Side-chain swaps in a minibinder against Intracellular protease 1

The starting design is a 78-residue minibinder: QRPPTPEEKAVGQEILARLLAALDSDDKDVRAAAIQGYHLLRAHDLIEKDEEFLEAMQRLFNKFDEDGDDSFNFRLFQ

Its target is Intracellular protease 1: MAKVLMVVAPVDFRDEEAFGPREVLEAAGHRVLVASKGTRTAKGNMGGSLAVDVELADAKAGDYDAIIFIGGSGASCYFEDAEAHRLAREAAAAGKILGAICIAPITLAKAGMLEGKRATVWDNEGKQIGSIEKRGAKFSGEHVTVDGKLVTADGPAAAREFGKRIVELLA

Predicted starting complex, target first:
């Protein structure tokens, strides 16, 4: 049984991208905990909610086997967030699985975690692809991409496959 | 979590105005704090989604080589 920390925006996280991977991970026997910032309850953009287990500033990558960043329009709050960057860097330095879905790969790119890595991202008109590429990512064009212990996915339709690839890495 | 009072929502609008002004800061930490503050006000129901703030975020992301908030557009297409 592994522990997975799922980082969601306090508001407007994408419901499918949180609940899909959670369902897949829990069905595989893993525990999923939720991190967010400044709230005890995070609100999704499709009406869902998540109780917050860990304040982001208090999260330590060493306590988990995987750290995954969930997308949705609200995930842009983490693009320049020093605590989100710290957590991502700690996870990579400790050899933990690091995941991001939808626009959340931009947070990883800005933290320096995509340099030289194959990755995918939600994209509109090349803007998000350009953002990760200027930070050293090799855009894959896949819906889900695994490069070592890094897993990226391009949006809500990929959410369950994103979870499955993380389960595979935890095996 | 109880709904906010009209007085608390009025304070939320005053804070939103200050956050909008803070997006123009030359200090990226101040801009990041403004963005975080907006999302916290939203999470606590002190403000509704604010199109002026979202547009300003998009302009400033573009201006400072920060990723644009295409999540605004992404949400509209969801």
């Amino acid at each position: 049984m592994a522990k997975v920390l799922m980082v969601v925006a306090p508001v407007d996280f994408r419901d499918e991208e949180a609940f899909g991977p959670r369902e897949v991970l829990e069905a595989a026997g893993h525990r999923v905990l939720v991190a967010s910032k400044g709230t005890r309850t995070a609100k999704g953009n499709m009406g869902g909610s998540l109780a917050v287990d860990v304040e982001l500033a208090d999260a330590k990558a060493g306590d988990y086997d995987a750290i995954i960043f969930i997308g949705g329009s609200g995930a842009s709050c983490y693009f320049e967030d020093a605590e989100a960057h710290r957590l991502a860097r700690e996870a990579a330095a400790a050899g933990k699985i690091l995941g991001a879905i939808c626009i959340a790969p931009i947070t990883l790119a800005k933290a320096g975690m995509l340099e030289g890595k194959r990755a995918t991202v939600w994209d509109n008109e090349g803007k998000q692809i350009g953002s990760i590429e200027k930070r050293g990512a090799k855009f894959s064009g896949e819906h889900v991409t695994v490069d070592g212990k890094l897993v990226t996915a391009d949006g809500p339709a990929a959410a369950r496959e994103f979870g499955k690839r993380i389960v595979e890495l935890l095996a | 979590q109880r709904p906010p009072t009209p007085e608390e929502k009025a304070v939320g609008q005053e804070i939103l105005a200050r956050l909008l002004a803070a997006l123009d800061s030359d200090d990226k930490d101040v801009r990041a704090a403004a963005i975080q503050g907006y999302h916290l006000l939203r999470a606590h129901d002190l403000i509704e989604k604010d199109e002026e703030f979202l547009e300003a975020m998009q302009r400033l992301f573009n201006k400072f080589d920060e990723d644009g908030d295409d999540s605004f557009n992404f949400r509209l297409f969801q």

The binder sits on the target mainly through helix 2. Its I35, H39, L40 and A43 lie against a patch formed by target P10, V11, G38, G74 and C77. Binder Q36 hydrogen bonds to target D81, and binder H44 to the backbone of target G38. Binder R42, D45 and D70 form salt bridges with target D12, K43 and K127, respectively.

Every structure here, and every gain, loss or tie, is computed rather than measured. Each round makes one swap in the incumbent, the best design so far.

1. Judged against the start, Q36I confers much better predicted binding. The helix 2 glutamine gives up its hydrogen bond to target D81, and isoleucine nestles against target K37, C77 and Y78, which suggests that this spot suits a nonpolar side chain. Binder A32 and F61 also gain contacts with target E80 and F79, and binder D65 pairs with target R135. This variant becomes the incumbent.

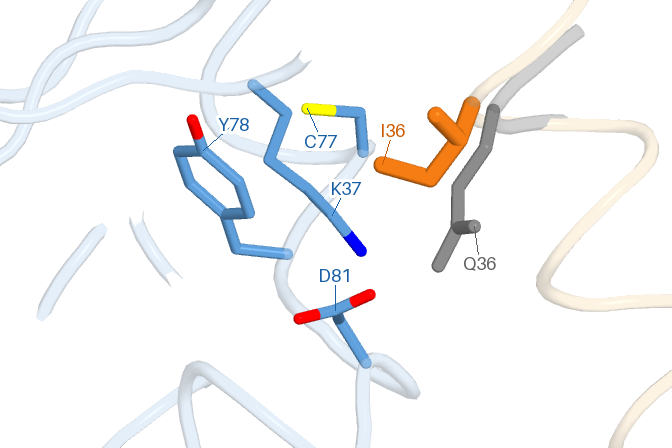
Q36I, with the old side chain in gray, the new one in orange, and target K37, C77, Y78 and D81 in blue. These views use one predicted model apiece and draw its polar contacts as dashes; the description keeps to bonds found in a majority of the models.

2. For I36Y, modelled affinity shows a steep decline from the incumbent. Tyrosine still meets target K37 and hydrogen bonds to the target G38 backbone, but loses target C77 and Y78, while binder L40 comes off target P10. The ring is probably too bulky to sit where isoleucine does. I36 stays.

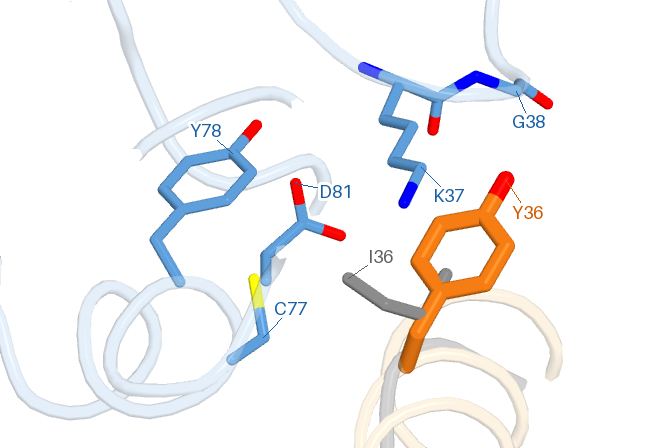
I36Y beside target K37, G38, C77, Y78 and D81.

3. The swap is V11A, and the computed verdict is neutral for binding. Binder V11 lies in helix 1, and neither valine nor alanine makes lasting contact with the target, so a tie is unsurprising. The incumbent keeps valine.

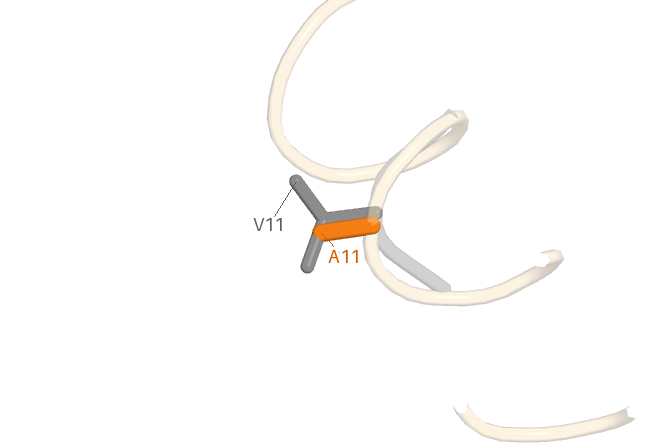
V11A on the binder, with no target residue near enough to draw.

4. With F64E, the binder is expected to bind more strongly. The helix 3 phenylalanine has no stable target partner, whereas glutamate forms a salt bridge with target K110. Binder D65 also gains hydrogen bonds with target S131 and K134, the latter through backbone. Together these seem to outweigh the like charge of nearby target E80. F64E is carried forward.

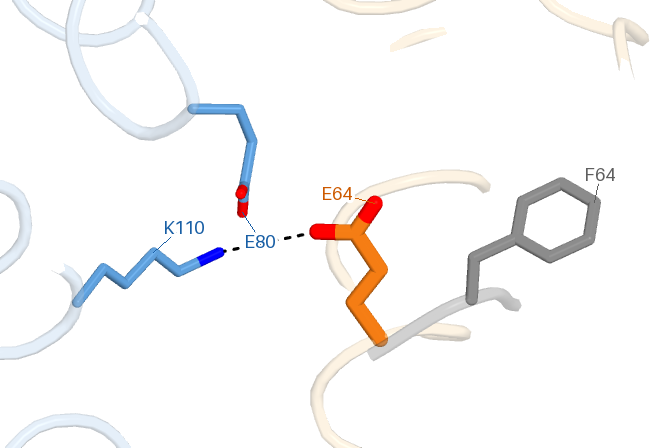
F64E with target E80 and K110.

5. Against the incumbent, S71I leaves predicted binding about the same. This loop position keeps its backbone hydrogen bond with target Q128 and trades contact with target K127 for S131. Binder D65 exchanges its hydrogen bond to target K134 for a salt bridge, while binder E64 and F72 lose target K110 and I103. Gains and losses may cancel, and serine stays.

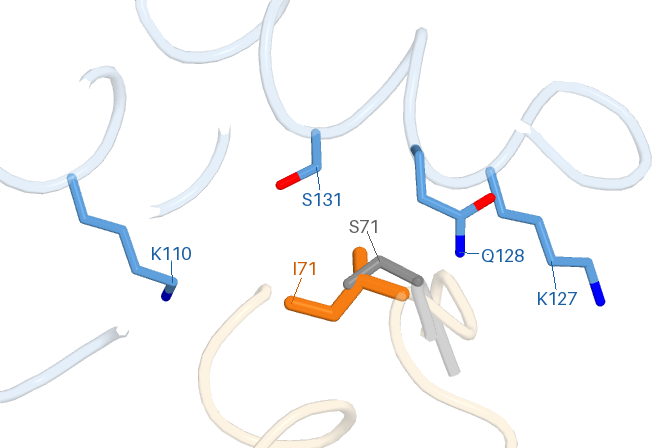
S71I among target K110, K127, Q128 and S131.

6. For E66G, computed affinity shows no real departure from the incumbent. The loop glutamate only grazes target K134, and glycine has no consistent partner. Despite the opposite charges, that fleeting contact apparently adds little. The swap is not kept.

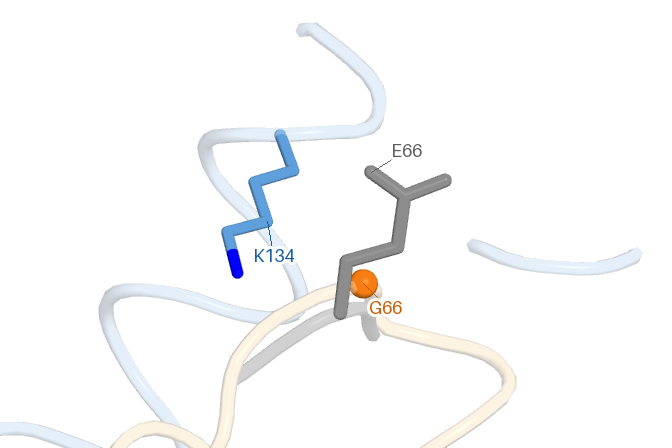
E66G near target K134.

7. The swap is I36Y again, now alongside E64, and the prediction is strongly destabilizing for binding. Tyrosine retains only target K37, giving up target C77 and Y78, and binder L40 again loses target P10. The same result in both backgrounds points to a local problem of fit. Isoleucine remains.

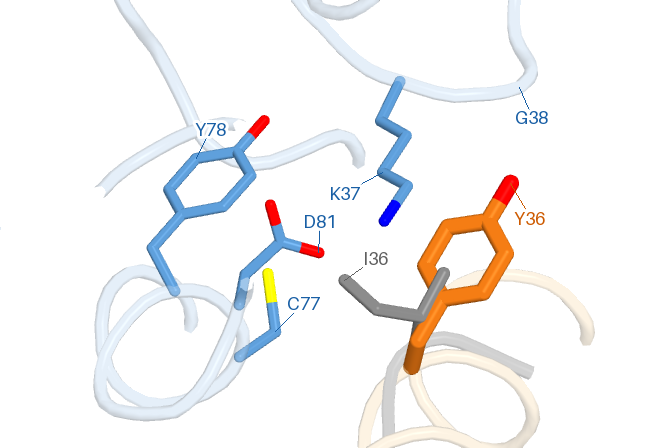
I36Y with target K37, G38, C77, Y78 and D81 around it.

8. With Q78K, the binder is expected to bind about as strongly. Its last residue goes from brushing target R14 to brushing target N45, as might be expected of a mobile chain end. Binder D67 gains a salt bridge to target K134 without evident benefit. The incumbent stands.

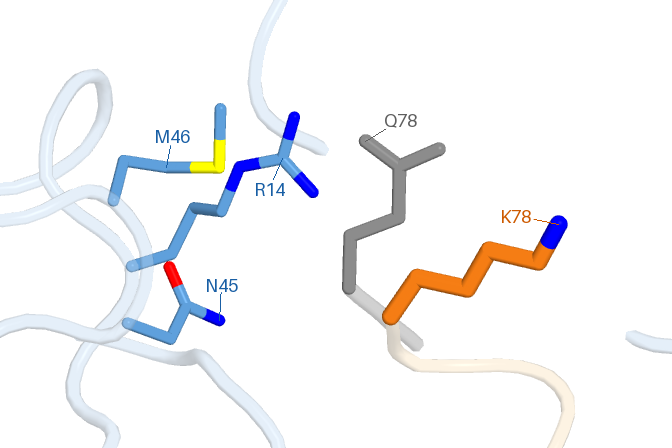
Q78K near target R14, N45 and M46.

9. Judged against the incumbent, L40V improves predicted binding. Leucine in helix 2 touches target P10 and G38. The shorter valine keeps only G38, while binder H39 picks up target P10 and binder H44 loses a contact with target T39. The smaller side chain may let the helix settle better, though the contacts alone do not establish why. L40V is carried forward.

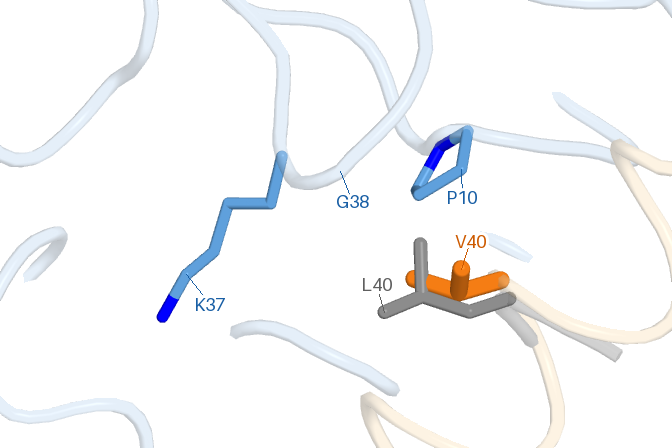
L40V with target P10, K37 and G38.

10. For H44T, modelled affinity declines from the incumbent. Histidine at the end of helix 2 hydrogen bonds to the backbone of target G38, while threonine holds no contact. Threonine can form hydrogen bonds too, but probably lacks the reach here. H44 stays.

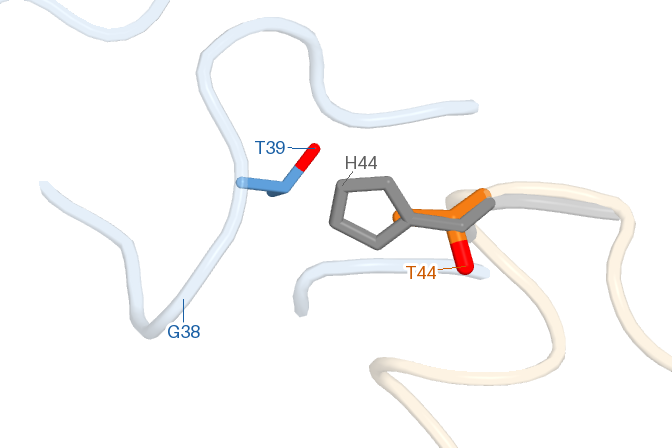
H44T beside target G38 and T39.

11. The swap is I35L, and the computed verdict is destabilizing for binding. Isoleucine in helix 2 rests against target C77, which leucine only skims. The two are equal in size and similarly greasy, so shape is the likely cause: isoleucine branches closer to the backbone. I35 is retained.

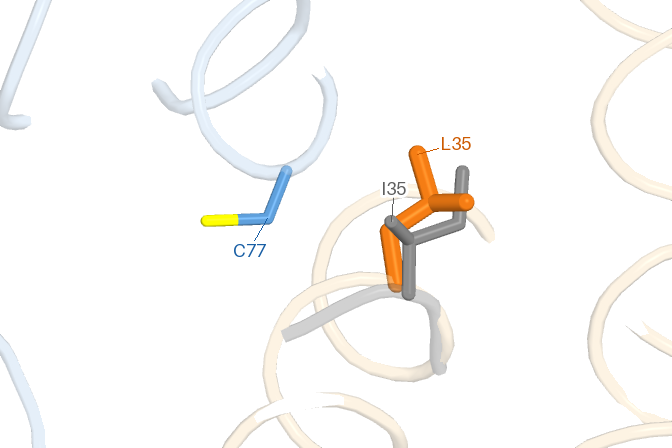
I35L next to target C77.

12. With F72I, the binder is predicted to bind about as strongly as the incumbent. The loop phenylalanine lies against target I103 and Q128, and isoleucine keeps neither contact. That packing therefore seems to contribute little. The swap is not adopted.

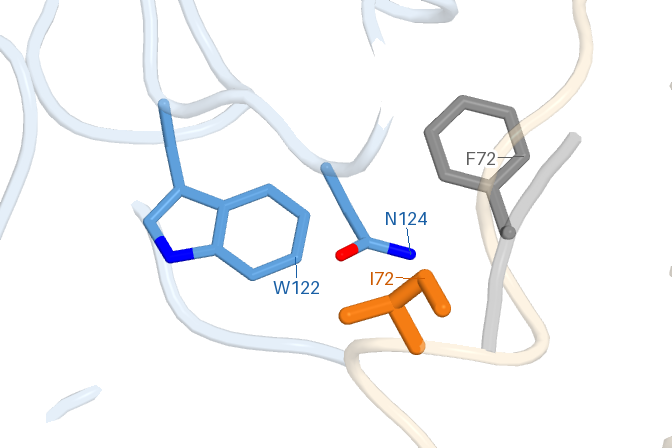
F72I, with the old binder laid onto the new pose, near target W122 and N124.

13. Against the incumbent, A43I sharply diminishes predicted binding. Alanine in helix 2 fits against target P10, but with isoleucine the binder cannot be placed reliably, so there are no new contacts to interpret. The helix probably passes too close to the target here for a branched side chain. Alanine stays.

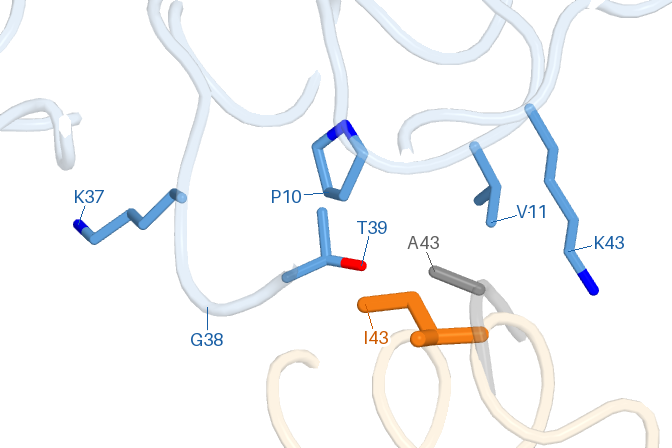
A43I among target P10, V11, K37, G38, T39 and K43.

14. For F77T, computed affinity is about level with the incumbent. Phenylalanine in the binder's tail touches target G72, S73, C102 and W122, and threonine lets go of them all. The contacts do not explain why this costs so little. The incumbent keeps F77.

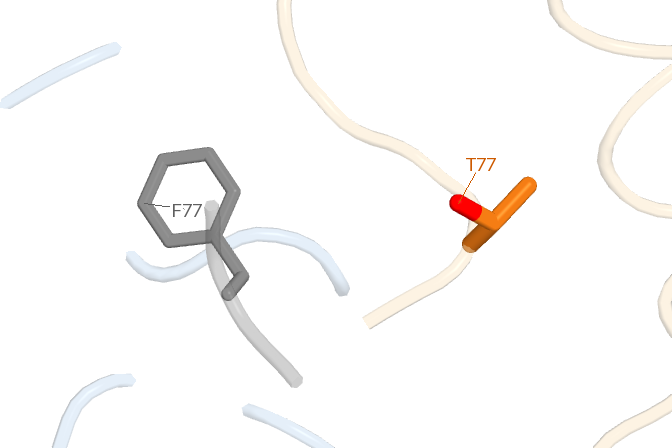
F77T, with the old binder laid onto the new pose and no target residue near enough to draw.

15. The swap is I36V, and the prediction is neutral for binding. Valine keeps target K37 and C77 but no longer reaches target Y78. Taken with glutamine and tyrosine, this suggests that a compact nonpolar side chain against target K37 and C77 matters more than touching Y78. I36 remains.

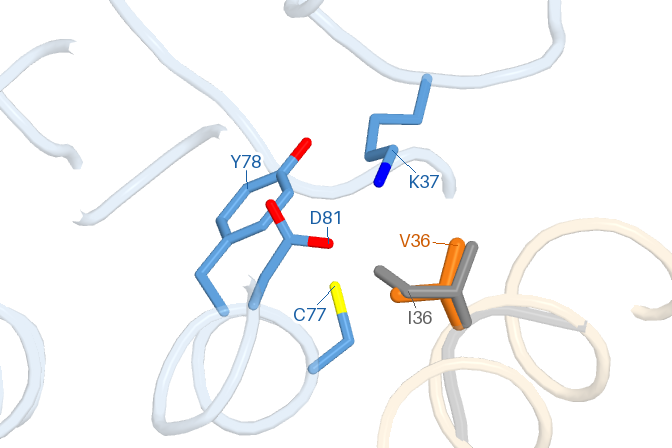
I36V with target K37, C77, Y78 and D81.

16. With A43W, the binder is expected to bind far less strongly. A large indole replaces the methyl group lying against target P10, and no dependable bound arrangement emerges. As with isoleucine, crowding is the likely reason. A43 is kept.

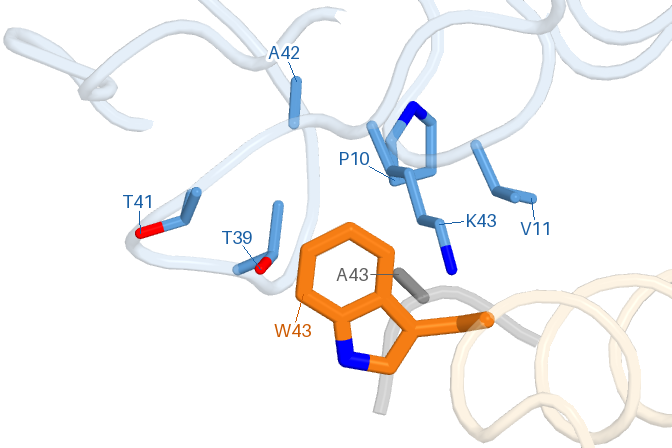
A43W among target P10, V11, T39, T41, A42 and K43.

17. Judged against the incumbent, F61T weakens predicted binding. The helix 3 phenylalanine leans on target S76 and F79, whereas the small, polar threonine reaches neither. A new hydrogen bond from binder D70 to target S131 apparently cannot make up for the lost ring. F61 stays.

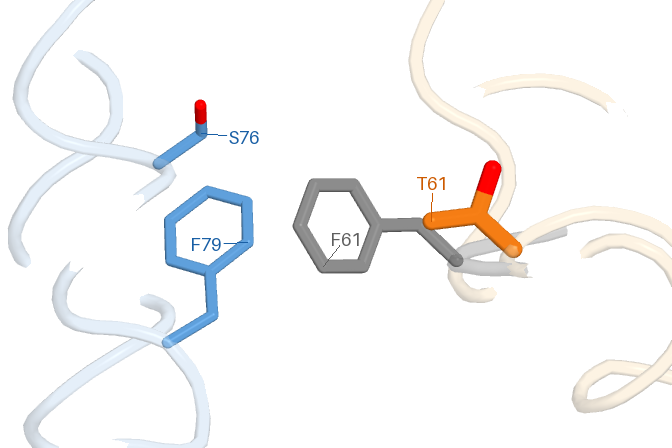
F61T beside target S76 and F79.

18. For R42P, modelled affinity falls far below the incumbent. Arginine lies along target V11 and forms a salt bridge with target D12, while the proline variant has no trustworthy placement. Proline both removes the charge and is likely to distort helix 2, and this round cannot separate those effects. R42 is retained.

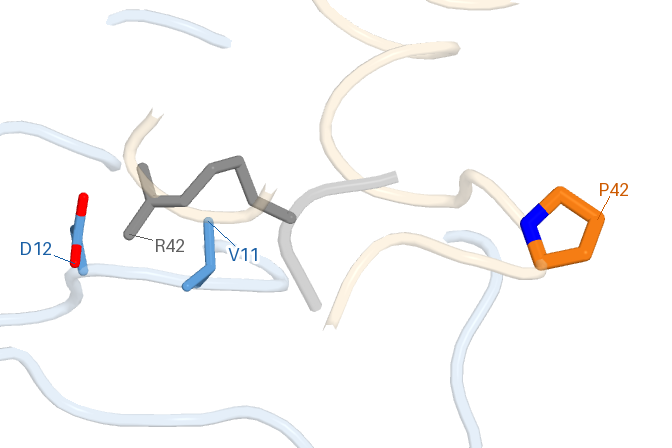
R42P, with the variant laid onto the earlier design's pose, by target V11 and D12.

The best design overall is Q36I/L40V/F64E, predicted to bind far better than the start, with a confidently modelled interface: QRPPTPEEKAVGQEILARLLAALDSDDKDVRAAAIIGYHVLRAHDLIEKDEEFLEAMQRLFNKEDEDGDDSFNFRLFQ

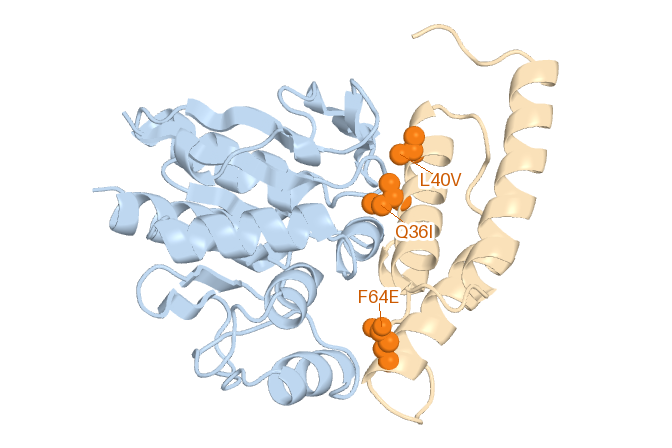
The whole final complex, with the target in pale blue, the binder in pale orange and the side chains changed by Q36I/L40V/F64E as orange spheres.

For this target, the predictions favor a closely fitting helix 2 with compact nonpolar side chains: isoleucine at binder position 35 and isoleucine or valine at 36 against target C77, valine at 40 against target G38, and alanine at 43 against target P10. They also favor keeping binder R42 opposite target D12 and binder H44 within reach of the target G38 backbone. Binder H39 and D45 make contacts too, but no swap tests them.

On helix 3, the preference is for phenylalanine at 61 against target F79 and glutamate at 64 near target K110. Single swaps at binder loop positions 66, 71, 72, 77 and 78 matter little, even where contacts look extensive. The changes predicted to hurt most are bulk at 43, tyrosine at 36 or a return to glutamine there, and proline at 42, followed by leucine at 35 and threonine at 44 or 61.